# Reshaping a nanobody against a Phyllobacterium DUF982 protein

The target was a DUF982 domain-containing protein from Phyllobacterium.

Target sequence: MRRLRFESVTVETRHVGRYRVIASVDAAADFLAHDWPTEKGPIHLRARIACLDALENALSADEAREAFIEAAKESGILIRDDR

Starting nanobody, numbered sequentially along the chain: QVQLQESGGGLVQAGGSLRLSCAASGGTDLIQAMAWFRQAPGKAREFAAGIRLFNGRTDYEDSVKGRFTISRDNAKNTMYLQMNSLKPEDTAVYYCAAANRSTARGLWDESKFKYWGKGTQVTVSS

Co-folded model of the target and the binder:
């Protein structure tokens, strides 16, 4: 889906030297669920719930982006927050 | 099975300060938002301050803005309400509440909060 776009966030992947640019709620939810490169903490779970709420129109895309950034910080994978 | 326990209430003179605490236990990983509600004698319970755990953002009811500060210690699963410049009209039972769903900015309806503490009395004398 191309709905729920947001200003991009760049994160580390499992592959050394490779980064991913995340620019939508769908992409953030997928990365959280399938591609998360480290141990999953409580902030990771909060970000998954926030993304689901945004996909159900109960939260804005920007609020879900903020939750994703907090999860990336918790796991030490945040490279760039293009705000 | 989230359980919430408030503490820190008491009697204080106008102009004074108090710090309320709310310790959360049980399935706390599912909590997306926490809030303080208050109920003055003879009045309906009303929202006072809230914090969204997924982004750390806070909201305040207008009558407490600038005087109350909500915060959270993630390691201790404890929410705080620092209450400064207290007035007699702040006299109320203060309740800690938690929600397991995200809340939109500015929408702090008590019906969205599944878990509640027993409340702690704050009395402000003139």
């Amino acid at each position: 889906m191309r709905r729920l776009r947001f200003e991009s966030v760049t994160v580390e992947t499992r592959h050394v030297g490779r980064y991913r640019v995340i620019a939508s709620v769908d992409a953030a939810a997928d990365f959280l669920a399938h591609d998360w490169p480290t141990e999953k903490g409580p902030i990771h779970l909060r970000a998954r719930i926030a993304c689901l709420d945004a996909l159900e129109n109960a939260l804005s895309a920007d609020e879900a982006r903020e939750a994703f950034i907090e999860a990336a910080k918790e796991s030490g994978i945040l490279i760039r927050d293009d705000r | 099975q989230v359980q919430l326990q408030e503490s820190g209430g008491g009697l204080v003179q106008a102009g004074g300060s108090l710090r309320l605490s709310c310790a959360a236990s049980g399935g706390t990983d599912l909590i997306q938002a926490m809030a303080w509600f208050r109920q003055a004698p003879g009045k309906a319970r009303e929202f006072a301050a809230g914090i969204r755990l997924f982004n750390g953002r806070t909201d305040y009811e207008d009558s407490v803005k600038g005087r109350f500060t909500i915060s959270r210690d993630n390691a201790k699963n404890t929410m705080y309400l620092q209450m400064n410049s207290l007035k007699p009209e702040d006299t109320a039972v203060y309740y800690c509440a938690a929600a397991n769903r995200s809340t939109a900015r500015g929408l702090w309806d008590e019906s969205k909060f599944k878990y509640w503490g027993k409340g702690t009395q704050v009395t402000v004398s003139s």

All structures and outcomes here were predicted by computation, and none was measured in an experiment.

## Candidate 1: Q32M

Q32M, in the binder's CDR1, left predicted binding about level with the starting design, which remained the incumbent. Q32 had lain against target R46 and I49 and hydrogen-bonded to the R46 backbone. Methionine gave up that bond but also reached target A50, while binder D29 met target P42 and the binder's I31 backbone bonded to R46. The gains and the loss may have cancelled.

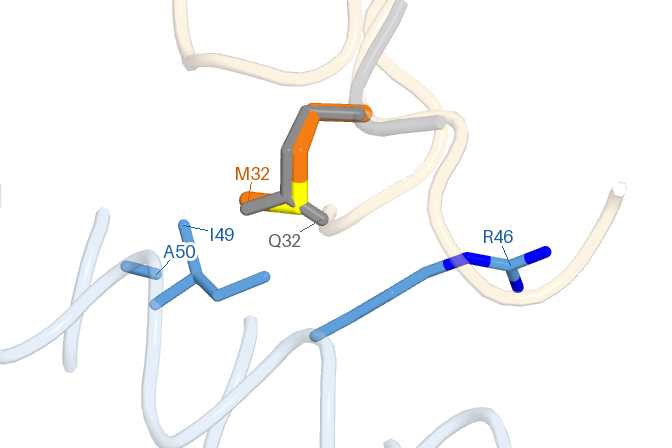
Q32M, with the old side chain in gray, the new one in orange, and target R46, I49 and A50 in blue. Each close-up shows one of several predicted models, with close polar atoms joined by dashes; the text follows the consensus of the predictions, so the two can differ.

## Candidate 2: T103I

My reading of the prediction was that T103I, in CDR3, strengthened binding, and it became the incumbent. Threonine and isoleucine both only grazed target L59 and E63, so direct contact explained little. Elsewhere, binder F54 came against E63, and the backbone of binder R105 hydrogen-bonded to the same glutamate. Isoleucine may have helped by settling the loop.

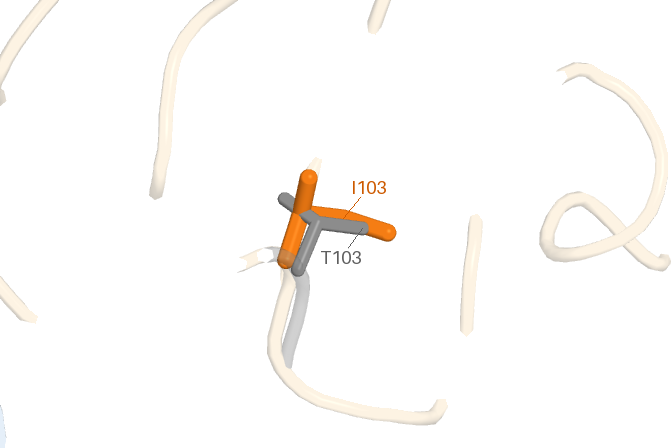
T103I, with no target residue near enough to be drawn.

## Candidate 3: I103M

Carrying I103M, the binder was expected to attach less firmly than the incumbent. I103 had made only glancing contact with target L59 and E63, yet with methionine the complex could not be modelled reliably. A flexible, unbranched chain perhaps supported CDR3 less well. I103 was kept.

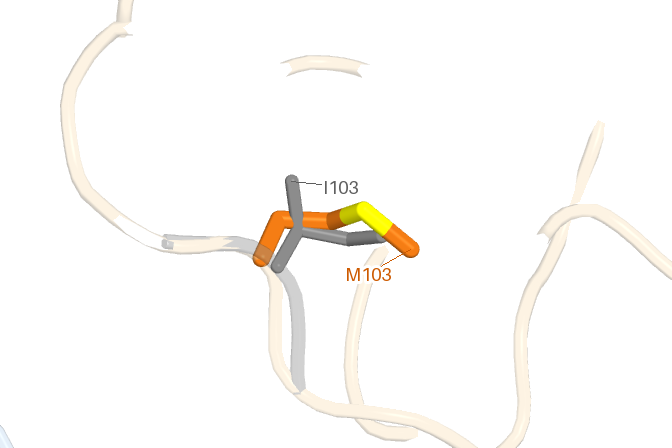
I103M, with no target residue within drawing range.

## Candidate 4: I103L

After I103L, the binder was predicted to bind more loosely, and the incumbent stood. No dependable pose emerged, although leucine matches isoleucine in size and greasiness. Both isoleucine and the original threonine branch at the beta carbon, which restricts the backbone, whereas leucine and methionine do not. I inferred that this position suited a side chain both beta-branched and nonpolar.

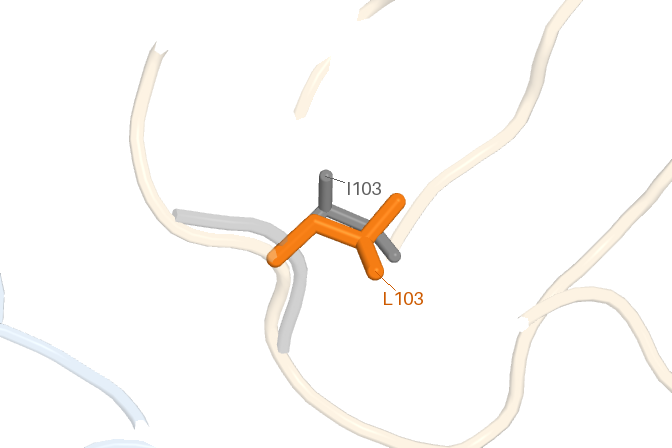
I103L, with no target residue close enough to appear.

## Candidate 5: F54R

F54R, in CDR2, sent predicted binding far below the incumbent's and was dropped. F54 had rested on target A50, L59, E63 and A67, a largely nonpolar patch. The arginine variant could not be placed with confidence, but burying a charge there, near the target's own R46, would plausibly have been costly.

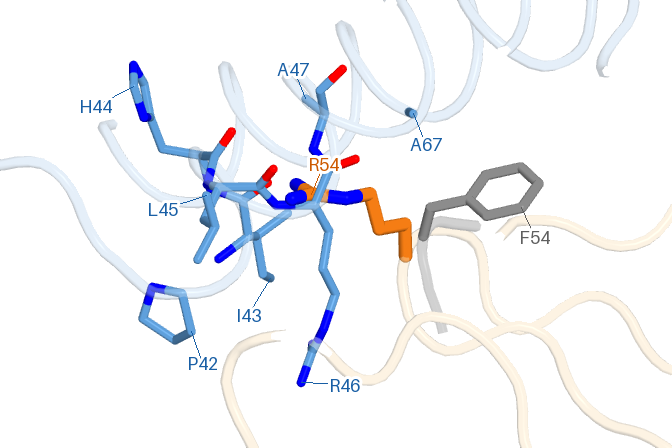
F54R laid onto the earlier design's pose, near target residues including I43, R46, A47 and A67.

## Candidate 6: D29I, Q32Y and F54M

I took from the prediction that D29I, Q32Y and F54M together weakened binding greatly. In the incumbent, D29 of CDR1 had only brushed target L45, but Q32 had engaged target R46 and I49, and F54 had covered the nonpolar patch. With no trustworthy pose for the variant, I could not assign the loss to any one replacement. None was kept.

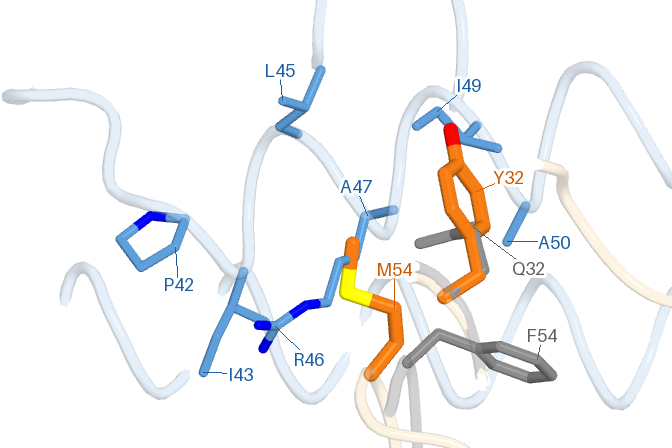
F54M and Q32Y laid onto the earlier design's pose, near target residues including L45, R46, I49 and A50.

## Candidate 7: F54V

With F54V, the binder was predicted to attach more firmly, making this the new incumbent. Valine kept target A67, gave up A50, L59 and E63, and touched R46 instead. The backbone of binder I31 gained a hydrogen bond to R46, and binder N55 traded its hydrogen bond to target E66 for contact with E70. The smaller nonpolar side chain may have let CDR1 and CDR2 seat better against the helix carrying R46.

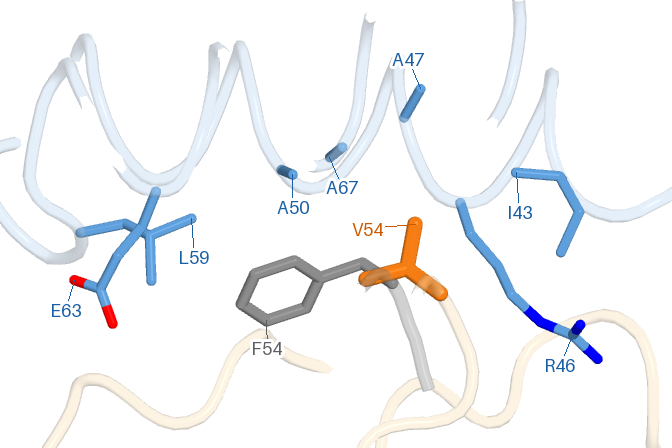
F54V among target I43, R46, A47, A50, L59, E63 and A67.

## Candidate 8: Q32M

After Q32M, now made alongside I103 and V54, the binder was predicted to bind tighter, and the replacement was carried forward. Methionine again lost the hydrogen bond to the target's R46 backbone while staying against R46 and I49, whose aliphatic portions suit a nonpolar partner. The contacts did not show why a formerly neutral change now helped, but its value evidently depended on the rest of the binder.

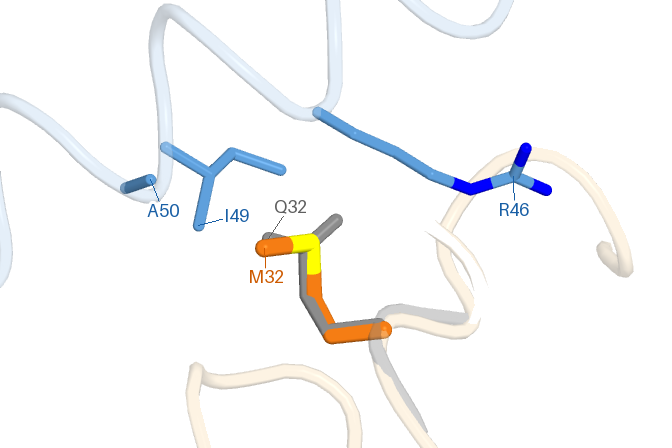
Q32M beside target R46, I49 and A50.

## Candidate 9: R57N

R57N, in CDR2, left computed binding roughly flat, so the incumbent kept R57. Arginine had formed a salt bridge with target E66, and the shorter, neutral asparagine found no lasting partner. That bridge seemed to contribute little, as often happens when water competes for both charges.

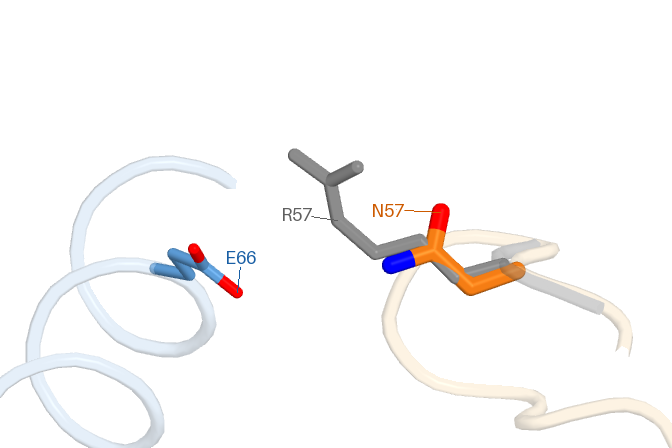
R57N beside target E66.

## Candidate 10: I31L, M32I and A104V

Judging by the prediction, I31L, M32I and A104V sharply weakened binding, and the incumbent stayed. In CDR1, I31 had bonded to target R46 through its backbone and M32 had lain against R46 and I49. In CDR3, A104 had skimmed target A58, L59 and E63. All the replacements stayed nonpolar but altered branching, so shape was a possible culprit, though there was no reliable pose in which to check.

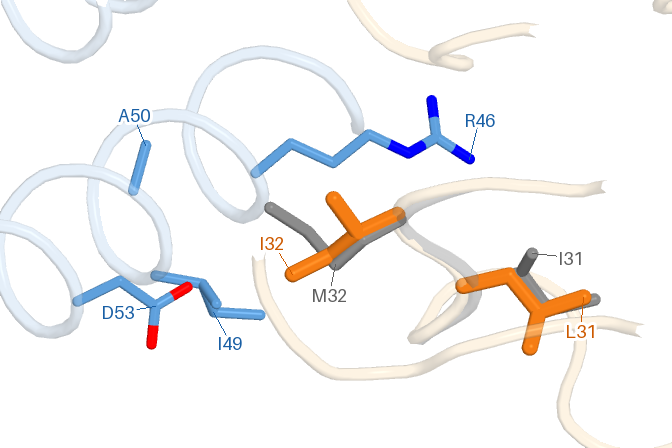
M32I and I31L laid onto the earlier design's pose, with target R46, I49, A50 and D53.

## Candidate 11: L30D, R57S and R105Q

Carrying L30D, R57S and R105Q, the binder was expected to attach far less firmly, and the set was discarded. L30 had hardly met target L45, but R57 had paired with E66, and R105 of CDR3 had formed salt bridges with target D62, E63 and E66. The variant had no convincing pose. Removing arginines and adding an aspartate probably suited this acidic surface poorly. Since R57N had been tolerated, I suspected R105Q more than R57S, without proof.

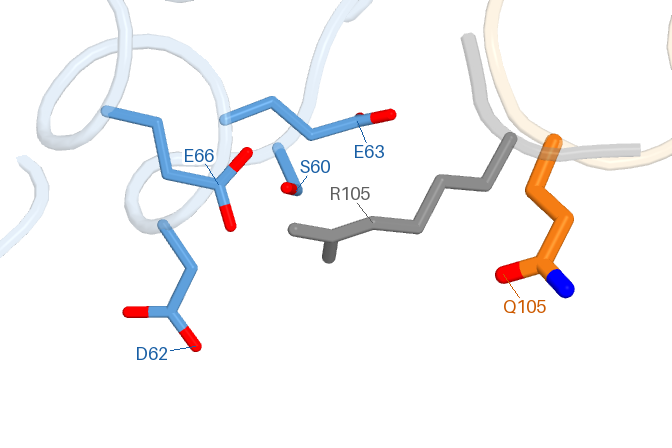
R105Q facing target S60, D62, E63 and E66.

## Candidate 12: L53S

After L53S, in CDR2, the modelled binding was looser, so L53 was retained. Serine still touched target R46, as leucine had, and the backbone of binder T28 even gained a hydrogen bond to that arginine. A small hydroxyl side chain presumably covered the arginine's aliphatic stem less well than leucine did.

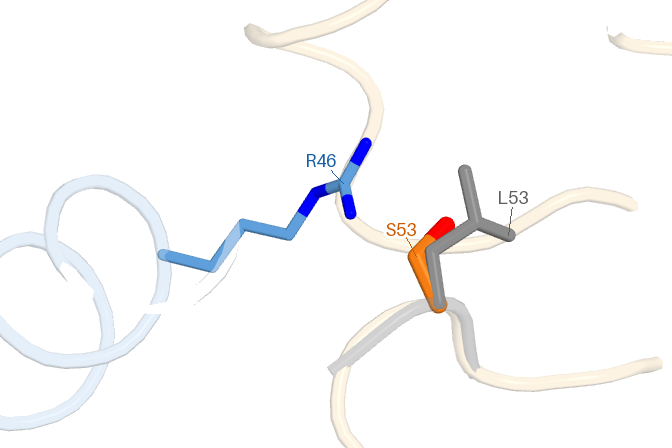
L53S next to target R46.

## Candidate 13: V54W

V54W brought predicted binding steeply down from the incumbent and was not kept. Tryptophan held on to target A67 but contacted L59 in place of R46. Binder N55 left target E70 and returned to E66, touching it and hydrogen-bonding to it. This resembled the arrangement before F54V, suggesting that a bulky ring displaced CDR2 from its better seat.

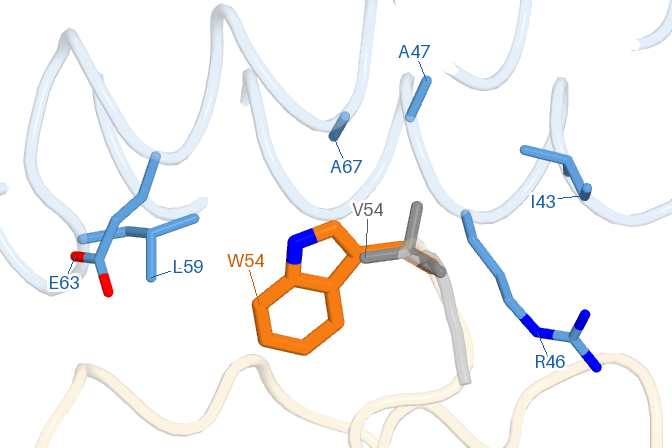
V54W among target I43, R46, A47, L59, E63 and A67.

## Candidate 14: R101Y, S102E and R105L

My reading was that R101Y, S102E and R105L, all in CDR3, greatly weakened predicted binding. R101 had formed salt bridges with target D53 and E56, S102 had hydrogen-bonded to D53, and R105 had paired with D62, E63 and E66. The variant could not be positioned with any certainty. Losing positive charge while putting a carboxylate near D53 probably spoiled the charge match, though the individual effects were inseparable. The incumbent was unchanged.

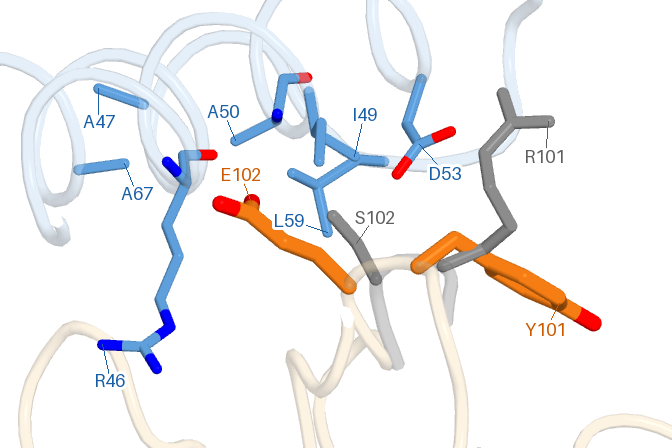
S102E and R101Y laid onto the earlier design's pose, near target residues including I49, A50, D53 and L59.

## Candidate 15: V54F

With V54F restoring the original residue, the binder was expected to attach less firmly, and valine stayed. Like tryptophan, phenylalanine touched target L59 and A67 and lost R46, while binder N55 swapped target E70 for a hydrogen bond to E66. The penalty was smaller than for tryptophan, consistent with a cost that grew with ring size.

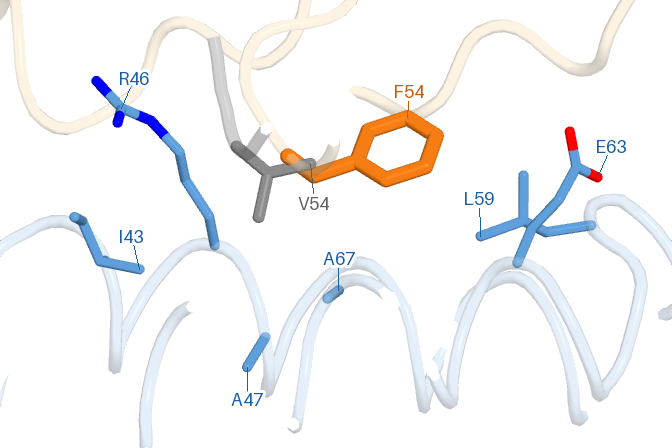
V54F among target I43, R46, A47, L59, E63 and A67.

## Candidate 16: T28G, A104P and L107I

After T28G, A104P and L107I, the binder was predicted to bind tighter, and all three entered the incumbent. In CDR3, proline settled against target L59, which alanine had only skimmed, while position 107 had no steady contact before or after. In CDR1, glycine lost threonine's faint touch on target R46, but nearby L30 now lay against target L45, R46 and I49. Glycine may have freed CDR1 to turn, and proline may have stiffened CDR3, but no replacement was tested alone.

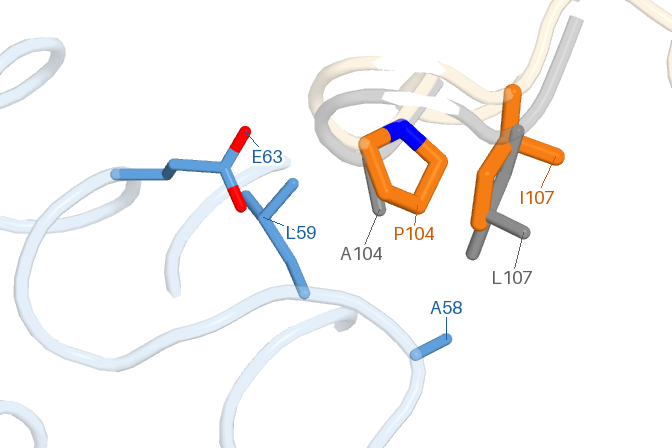
A104P and L107I, with target A58, L59 and E63.

## Candidate 17: L30Y, L53I and V54I

L30Y, L53I and V54I lowered predicted binding relative to the incumbent and were set aside. Tyrosine kept target L45 but lost R46 and I49. I53 still touched R46, and I54 added target I43 and A47 to valine's R46 and A67. Wider contact at position 54 thus did not rescue the set. Either the lost CDR1 contacts or crowding in CDR2 could have been responsible.

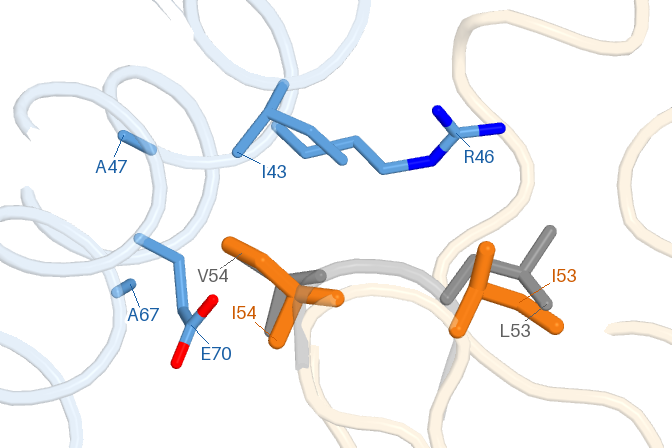
V54I and L53I, with target I43, R46, A47, A67 and E70.

## Candidate 18: S102L

I read the prediction for S102L as a severe weakening of binding, and the incumbent kept its serine. S102 had hydrogen-bonded to target D53 through both backbone and side chain, tucked against D53 and L59. With leucine the binder adopted a different pose, in which this residue met target C51, L52 and L55. The original site apparently needed the hydroxyl, the small size, or both.

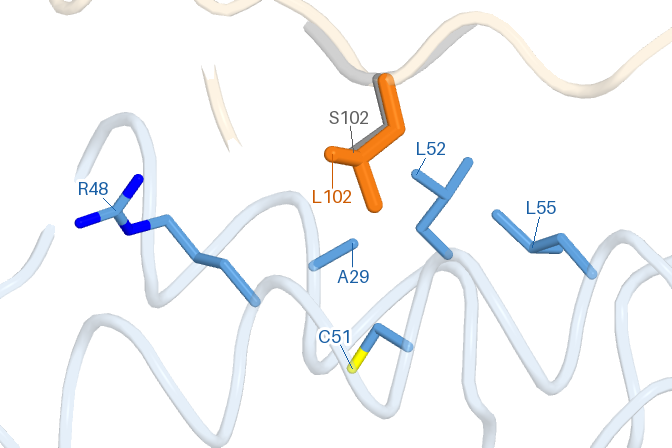
S102L with the old binder laid onto the new pose, beside target A29, R48, C51, L52 and L55.

## Candidate 19: V54Q, P104D and R105T

Carrying V54Q, P104D and R105T, the binder was expected to attach much less firmly, and the incumbent held. V54 had touched target R46 and A67, P104 had rested on L59, and R105 had bridged to D62, E63 and E66. No credible pose was found. Polar groups at nonpolar contacts and a more negative CDR3 were both plausible causes.

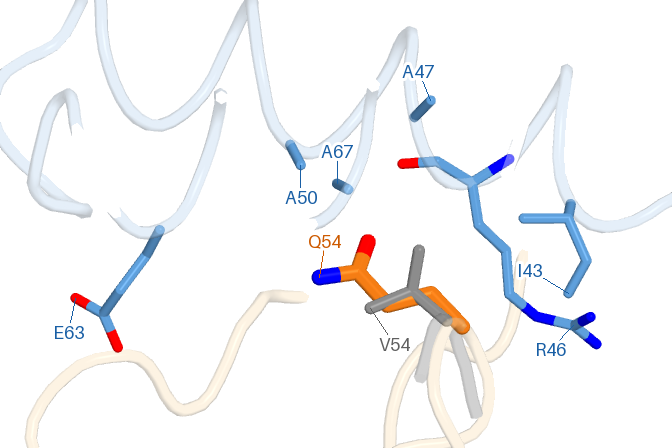
V54Q laid onto the earlier design's pose, with target I43, R46, A47, A50, E63 and A67.

## The final design

The best design was candidate 16, which carried T28G, Q32M, F54V, T103I, A104P and L107I. It was predicted to bind far better than the starting nanobody, with a confidently modelled interface.

Final sequence: QVQLQESGGGLVQAGGSLRLSCAASGGGDLIMAMAWFRQAPGKAREFAAGIRLVNGRTDYEDSVKGRFTISRDNAKNTMYLQMNSLKPEDTAVYYCAAANRSIPRGIWDESKFKYWGKGTQVTVSS

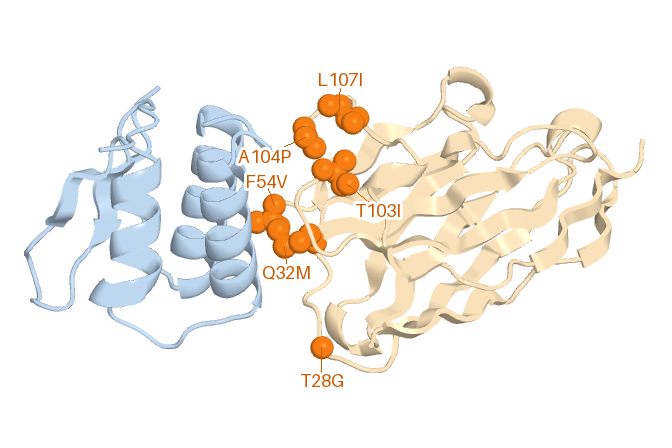
The whole final complex, with the target in pale blue, the binder in pale orange, and side chains that differ from the start as orange spheres.

## What this target wanted from a binder

The predictions favored nonpolar side chains around target R46 and its helical neighbors. Binder L30, M32, L53 and V54 supplied them, and the I31 backbone added a hydrogen bond. Position 54 did best with compact valine, ahead of aromatic rings or arginine, and position 53 preferred leucine to serine.

Against the target's acidic residues, they favored a positive CDR3, with R101 facing D53 and E56, and R105 facing D62, E63 and E66. These arginines were only ever replaced in combinations, so their individual importance remained an inference, whereas the R57 salt bridge from CDR2 appeared dispensable. CDR3 also did best with a small hydrogen-bonding serine at 102 against target D53 and with beta-branched isoleucine at 103. Proline at 104, against target L59, belonged to a favorable set.

The changes to avoid, on these predictions, were large rings or positive charge at binder position 54, a small polar residue at 53, bulk at 102, leucine or methionine at 103, and combinations that stripped positive charge from CDR3.